# Designing a minibinder against thioredoxin

Target, thioredoxin: MSVTELTDATFDEQISGTEGVTVVDFWAPWCGPCRMVAPVIEELAAEYAGQVHFAKVNVDENQQVAGAFGIRSIPTIGFFKDGEPIGSVVGAYPKEALQQVIEQVRTGEADAA

Starting binder, 63 residues: QFFISAEELAKSEENYKIRKENYKKFLEDMKGMSEEERKIAERMAERYFLRFFKLREEYEKSR

Here is the predicted structure of the unmutated complex.
Amino acid sequence: MSVTELTDATFDEQISGTEGVTVVDFWAPWCGPCRMVAPVIEELAAEYAGQVHFAKVNVDENQQVAGAFGIRSIPTIGFFKDGEPIGSVVGAYPKEALQQVIEQVRTGEADAA
Amino acid sequence: QFFISAEELAKSEENYKIRKENYKKFLEDMKGMSEEERKIAERMAERYFLRFFKLREEYEKSR
């Protein structure tokens, strides 16, 4: 149900140990649109509990992770499947749009976008 | 559509340039790490930086 906070120290072990889809919210405190996305991520985490994992990374505090994924603009929502980065969405989008991507990733149709 | 796959990111010249610069900085930052921190950073580089560069290499071969 909760969104897991990940850091430079914990990111790899947590992501590599997770089966299925993980959705990662890359954010920072100074980012206004990030605050609009956070409640959407919380809603999705509750709805997908037990099916999809949700996490967040403060890019100000975790520059190794941010650098590894080339984060230039926030919010960025990263999508991982079985520990593999498979793509991302840059910008703030409504819940329905993010849910559509989650479903595409779960079914293996993510590269069609 | 707003979703960008890992394969499509590897085709972007701008994203590739950013990843190269980030990797250079990452390696420099590792010089100041403790052994335990460096082991974590090395796994992250292996899983995420080098995998990205492999995707880019495959793209370069196919074009």
């Amino acid at each position: 149900m909760s969104v897991t906070e990940l850091t430079d120290a914990t990111f790899d072990e947590q992501i590599s140990g997770t089966e299925g889809v993980t959705v990662v919210d890359f954010w920072a405190p100074w980012c206004g649109p990030c605050r609009m996305v956070a409640p959407v991520i919380e809603e999705l985490a509750a709805e997908y509990a037990g099916q999809v994992h949700f996490a967040k990374v403060n890019v100000d505090e975790n520059q190794q992770v941010a650098g590894a994924f080339g984060i230039r603009s926030i919010p960025t929502i990263g999508f991982f499947k079985d520990g593999e980065p498979i793509g991302s969405v840059v910008g703030a989008y409504p819940k329905e749009a993010l849910q559509q991507v989650i479903e595409q990733v779960r079914t293996g149709e993510a590269d069609a976008a | 559509q707003f979703f960008i796959s890992a394969e499509e990111l590897a085709k972007s010249e701008e994203n590739y340039k950013i990843r190269k610069e980030n990797y250079k900085k990452f390696l420099e930052d590792m010089k100041g790490m403790s052994e335990e921190e460096r082991k974590i950073a090395e796994r992250m580089a292996e899983r995420y930086f080098l995998r990205f560069f492999k995707l880019r290499e495959e793209y370069e071969k196919s074009r």

The site spans two neighbouring surfaces of the target. One is formed by the strand running from I86 to V90 and the helix carrying A97, Q100 and V101, and the binder's N-terminal loop lies along it. The other includes D12, the helical stretch from Q64 to F69, and R72, and it faces the binder's helices 2 and 3.

All structures and binding effects described here are computed, and none has been measured. Each trial alters the template, meaning the best design so far, and is compared with it. Changes always refer to binder residues.

## The N-terminal loop and helix 3

Trial 1. Would F2->G be expected to raise or lower binding?

Result: Lower it, most likely. The binder's F2 rests against target V89, Y93, A97 and V101, a largely hydrophobic patch. Glycine has no side chain to cover that surface and only grazes the area. It may also make the loop floppier. The template keeps F2.

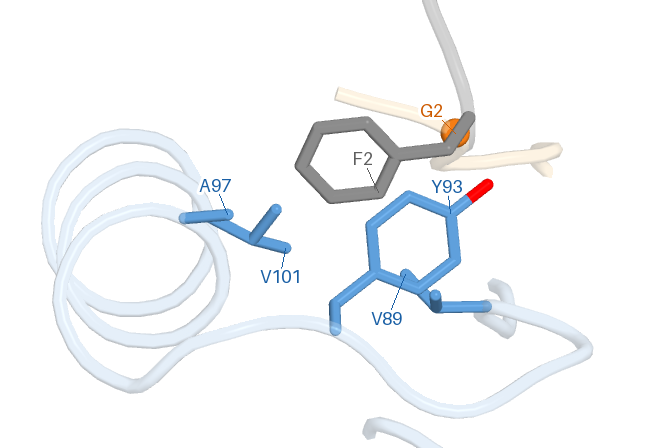
F2->G beside target V89, Y93, A97 and V101, with the old side chain gray, the new residue orange and the target's residues blue. Each close-up shows one of several predicted models, with close polar atoms joined by dashes; some don't hold up in repeat predictions, and the text doesn't count them.

Trial 2. What is the call on F3->L/Y48->K: keep, cut or indifferent?

Result: Cut; predicted binding worsens greatly. In the template, the binder's F3 lies against target F79, G87, V89, V101 and V105. Its Y48, in helix 3, contacts target F11, D12, F69 and P85 and hydrogen-bonds to D12. With both rings replaced, the binder has no reliable modelled placement, and the loss cannot be assigned to either change alone.

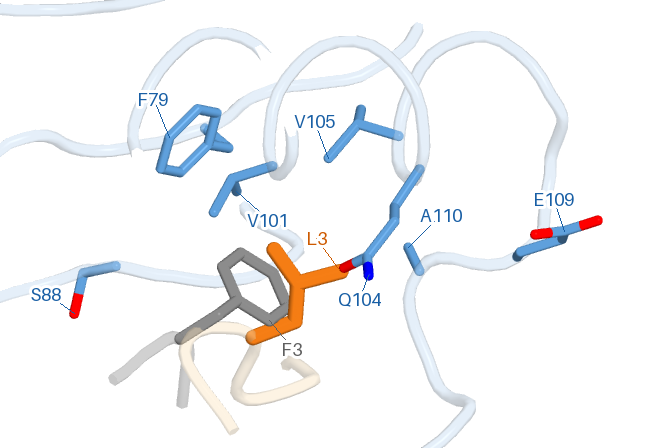
F3->L with target F79, S88, V101, Q104 and V105.

Trial 3. How would F49->D change the interaction with the target?

Result: It would be expected to weaken it sharply. The binder's F49, in helix 3, covers target G67 and A68. Once aspartate is introduced, no dependable arrangement of the complex emerges. A short, negative side chain probably suits this uncharged surface poorly, so F49 stays.

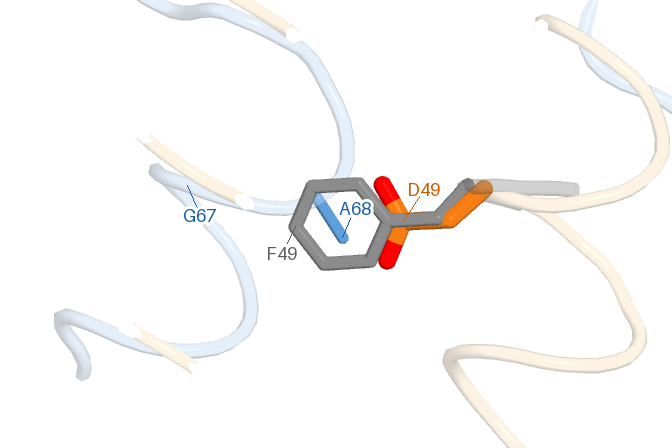
F49->D with target G67 and A68.

Trial 4. Is Y48->N predicted to strengthen binding?

Result: No, it probably weakens it a great deal. This single change leaves the docking of the binder unresolved. Asparagine can form hydrogen bonds, but it likely lacks the reach and surface to bond with target D12 while also lying against F11 and F69. The template is unchanged.

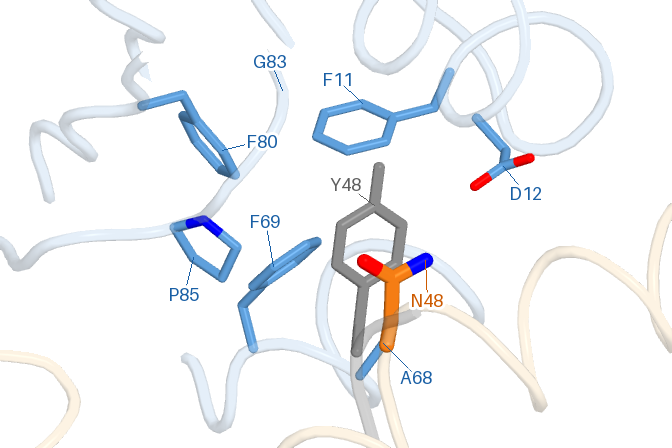
Y48->N with target F11, D12, F69 and P85.

## Binder positions 2, 5 and 49

Trial 5. Relative to the template, is F2->Y/S5->Y predicted to raise or lower binding?

Result: Raise it, according to the prediction. The binder's Y2 retains the ring contacts with target V89, Y93, A97 and V101, and adds hydrogen bonds to Q100 and the backbone of A97. Further along the loop, Y5 settles against target I86, which serine hardly reached.

The binder's F3 also gains contact with target I86, while A6 stops packing there. In helix 3, M44 loses target A68 and Y48 loses target P85. Either tyrosine, or both, could account for the net gain. Both enter the template.

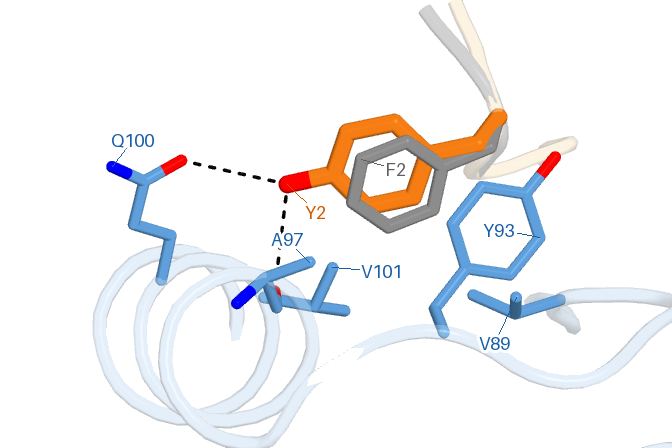
F2->Y with target V89, Y93, A97, Q100 and V101.

Trial 6. Keep, cut or indifferent on F49->Y?

Result: Keep; modelled binding improves. The binder's ring still covers target G67 and A68, and the residue now hydrogen-bonds to their backbone. Where target side chains are this small, the backbone is accessible, which probably lets tyrosine add polar bonding without giving up packing.

Elsewhere, binder Y5 reaches target A110, binder Y48 regains target P85, and binder M44 loses target D8. Y49 is carried forward.

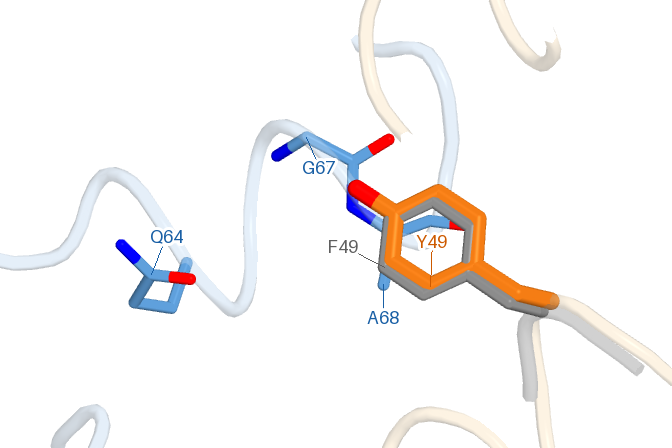
F49->Y with target Q64, G67 and A68.

## The target's strands and the surface around D12

Trial 7. What would F3->Y do to the modelled interaction?

Result: It would likely weaken it. The binder's Y3 gains a hydrogen bond to the backbone of target I86 and touches V105, but no longer packs against I86 or S88. Binder A6 regains contact with target I86. However, binder Y5 loses a hydrogen bond it makes to target Q104 in the template, and binder R47 loses packing against target D12.

The hydroxyl may force the ring to shift in its hydrophobic pocket, costing more than the new bond returns. F3 stays.

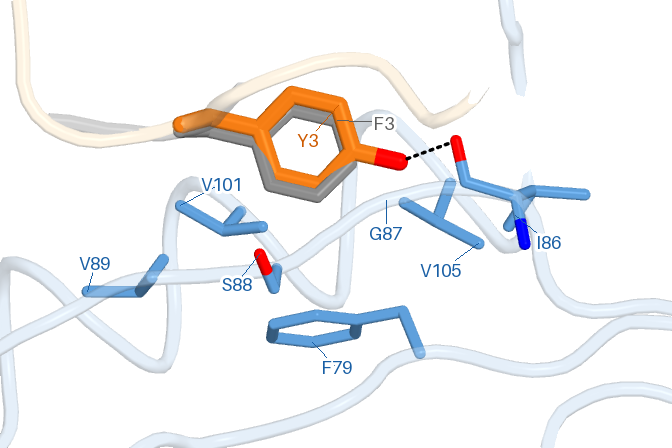
F3->Y with target F79, I86, G87, S88, V89, V101 and V105.

Trial 8. Is F3->V expected to strengthen binding?

Result: No, it probably weakens it. The binder's F3 spans target F79, the strand from I86 to V89, and V101, whereas valine reaches only V101. Being hydrophobic seems insufficient if the side chain is too small to fill the pocket. The change is dropped.

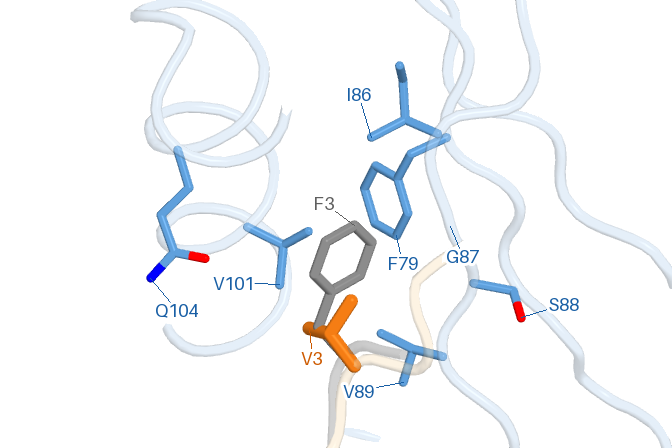
F3->V with target F79, I86, G87, S88, V89 and V101.

Trial 9. Would R47->T be expected to raise or lower binding?

Result: Lower it, most likely by a wide margin. From helix 3, the binder's R47 lies against target D12 and S16 and forms a salt bridge with D12. The threonine variant cannot be placed on the target with confidence. Threonine lacks both the length and the positive charge, and its branched side chain is also less comfortable in a helix; any of these could matter. R47 remains.

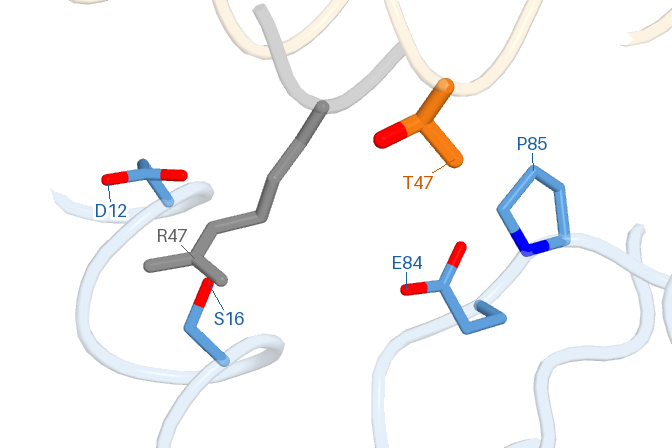
R47->T with target D12, S16, E84 and P85.

Trial 10. What is the call on A6->E?

Result: Keep; predicted binding improves. Binder position 6, at the start of helix 1, retains its backbone-to-backbone hydrogen bond with target I86. Glutamate adds packing against target P85 and I86, and binder R51 now touches P85 too.

No new salt bridge with the target appears, so the benefit may come from the longer side chain more than from its charge. E6 joins the template.

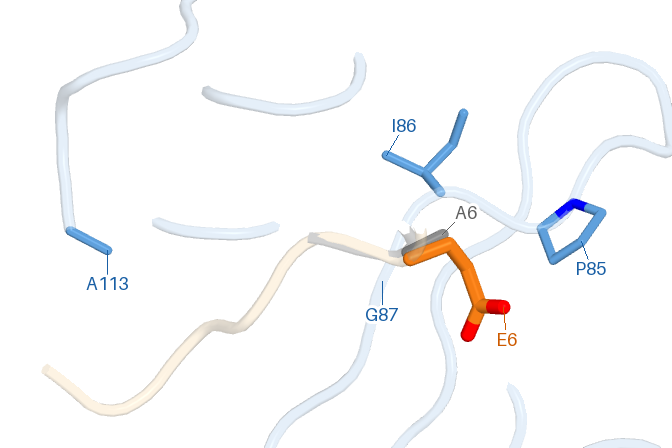
A6->E with target P85, I86 and G87.

Trial 11. How would F3->E change the interaction?

Result: It would be expected to weaken it severely. In the current template, the binder's F3 contacts target F79, I86 through V89, V101, Q104 and V105. With glutamate, no trustworthy complex is obtained. Burying a charge among mostly nonpolar residues is costly, which plausibly compounds the loss of the ring. The change is discarded.

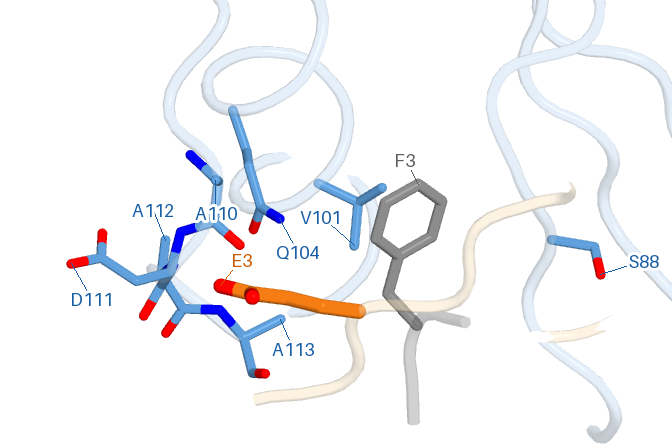
F3->E, with the variant laid onto the earlier design's pose, beside target S88, V101 and Q104.

## Helix 2 and the contacts on either side

Trial 12. Is R19->V/M33->T predicted to strengthen binding?

Result: No, it probably weakens it greatly. The binder's R19, in helix 2, hydrogen-bonds to the backbone of target A68 and F69 and lies against F69 and G70. Valine makes neither bond and only skims A68 and G70. In a binder loop, M33 merely brushes target Q64, and threonine has no stable contact. Binder E6 also loses packing on target I86, and binder M44 on target Q64.

The contacts suggest that losing arginine is the larger cost, but the trial does not separate the two changes. Neither is kept.

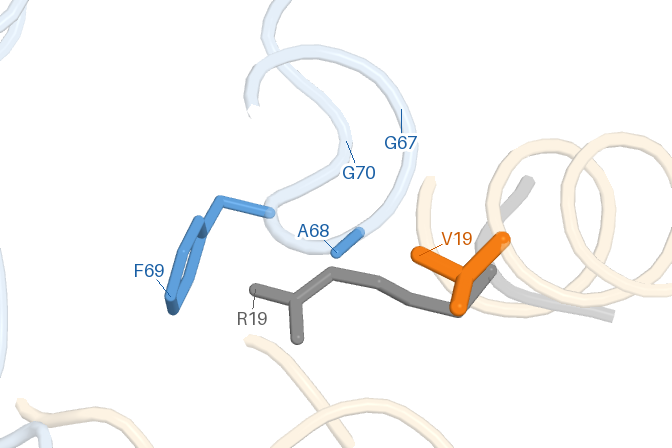
R19->V with target G67, A68, F69 and G70.

Trial 13. With E6 now in the template, would F3->Y be expected to raise or lower binding?

Result: Lower it again, most likely. The binder's Y3 once more hydrogen-bonds to the backbone of target I86, while giving up packing against I86, S88 and Q104. Binder Y5 also loses its contact with target I86. The same outcome on two templates supports the inference that this pocket suits a ring without a hydroxyl. F3 is retained.

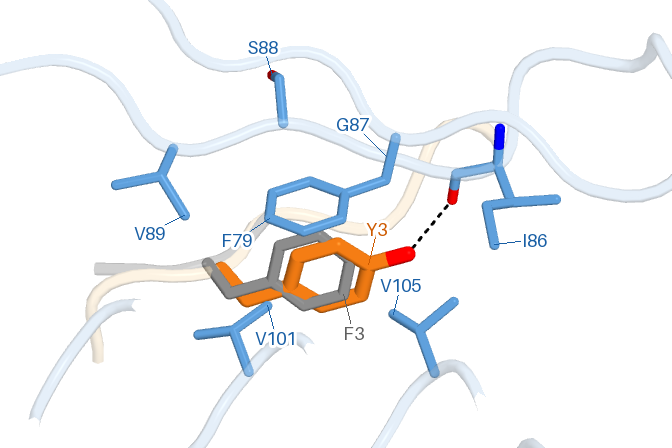
F3->Y with target F79, I86, G87, S88, V89, V101 and V105.

Trial 14. Keep, cut or indifferent on Y48->D?

Result: Cut; computed binding is far worse, and the binder's placement becomes uncertain. Aspartate removes the ring that meets target F11, F69 and P85, and would put a negative charge near target D12. Repulsion may contribute, but neutral asparagine also fares very badly here, so the missing tyrosine is the simpler explanation.

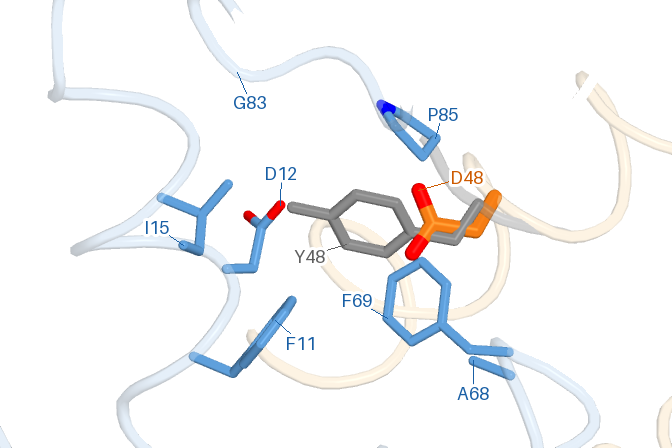
Y48->D, with the variant laid onto the earlier design's pose, beside target F11, D12, F69 and P85.

Trial 15. What would Y5->S/R19->M do to the modelled interaction?

Result: It would likely weaken it. Returning binder position 5 to serine gives up packing on target I86 and the hydrogen bond to Q104, leaving only a faint touch on I86 and G87. The binder's M19 rests on target A68 but lacks arginine's backbone hydrogen bonds and its contacts with F69 and G70. Binder F3 gains contact with target A110.

Both changes remove interactions, so their shares of the decline are unknown. The template keeps Y5 and R19.

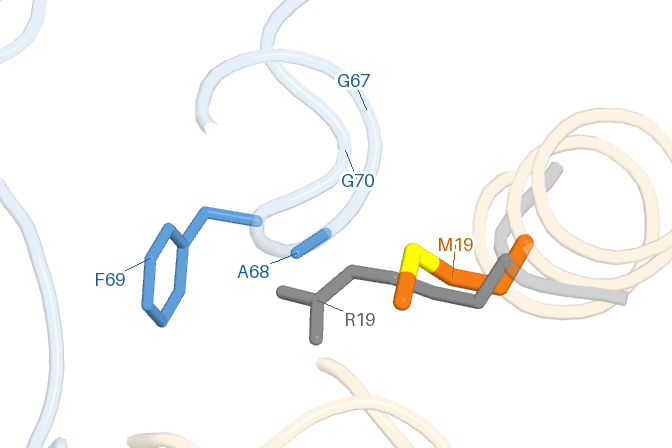
R19->M with target G67, A68, F69 and G70.

Trial 16. Is Q1->M expected to strengthen binding?

Result: No, it probably weakens it. The binder's Q1 scarcely reaches target A113, whereas M1 settles onto target V89, Y93, A97 and V101. That patch is already used by the binder's Y2, which loses its packing on V89 and Y93 and its hydrogen bond to the A97 backbone. Methionine appears to displace a better-suited neighbour, so Q1 stays.

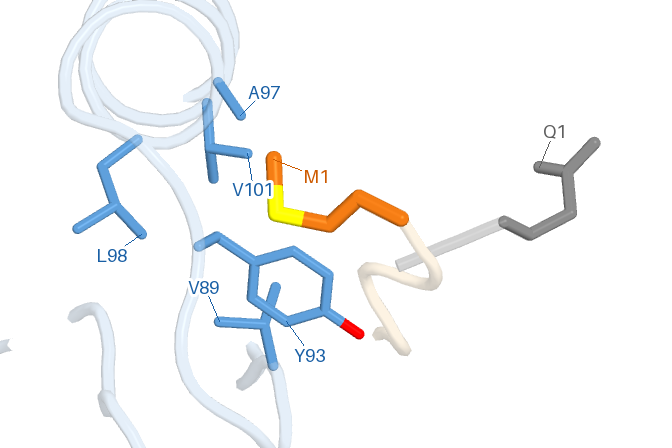
Q1->M, with the old binder laid onto the new pose, beside target V89, Y93, A97 and V101.

## The complete interface

The best design overall comes from trial 10 and carries F2->Y/S5->Y/A6->E/F49->Y. It is predicted to bind far better than the starting binder, with a confidently modelled interface.

Final binder: QYFIYEEELAKSEENYKIRKENYKKFLEDMKGMSEEERKIAERMAERYYLRFFKLREEYEKSR

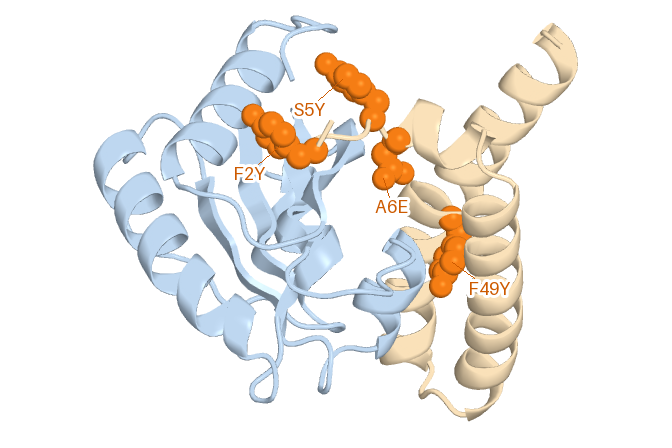
The whole final complex, with the target pale blue, the binder pale orange and the side chains that differ from the start shown as orange spheres.

## What thioredoxin wants from a binder

Along the target's strands, the predictions favor an aromatic N-terminal loop. Binder position 3 does best with phenylalanine in the pocket around target F79, V89 and V101. Position 2 wants a ring over target V89, Y93 and A97. Tyrosines at 2 and 5 are favored as a pair and hydrogen-bond to target A97, Q100 and Q104. Binder I4 and E6 pair with the backbone of target S88 and I86, and E6 also packs against P85.

On the other surface, the predictions favor binder R47 and Y48 at target D12, with the ring reaching F11 and F69, and binder Y49 over target G67 and A68. They also support keeping binder R19 against the backbone of target A68 and F69, though it is only ever changed alongside another residue. Salt bridges from binder E14, R43 and R51 to target R72, D12 and E84, respectively, are present at both start and finish but go untested.

The predictions argue against glycine at binder position 2; valine, tyrosine or glutamate at 3; threonine at 47; short polar side chains at 48; and aspartate at 49. They also discourage a methionine at position 1 that competes with Y2. Across this site, a new contact tends to be favored when it leaves the main existing ones in place.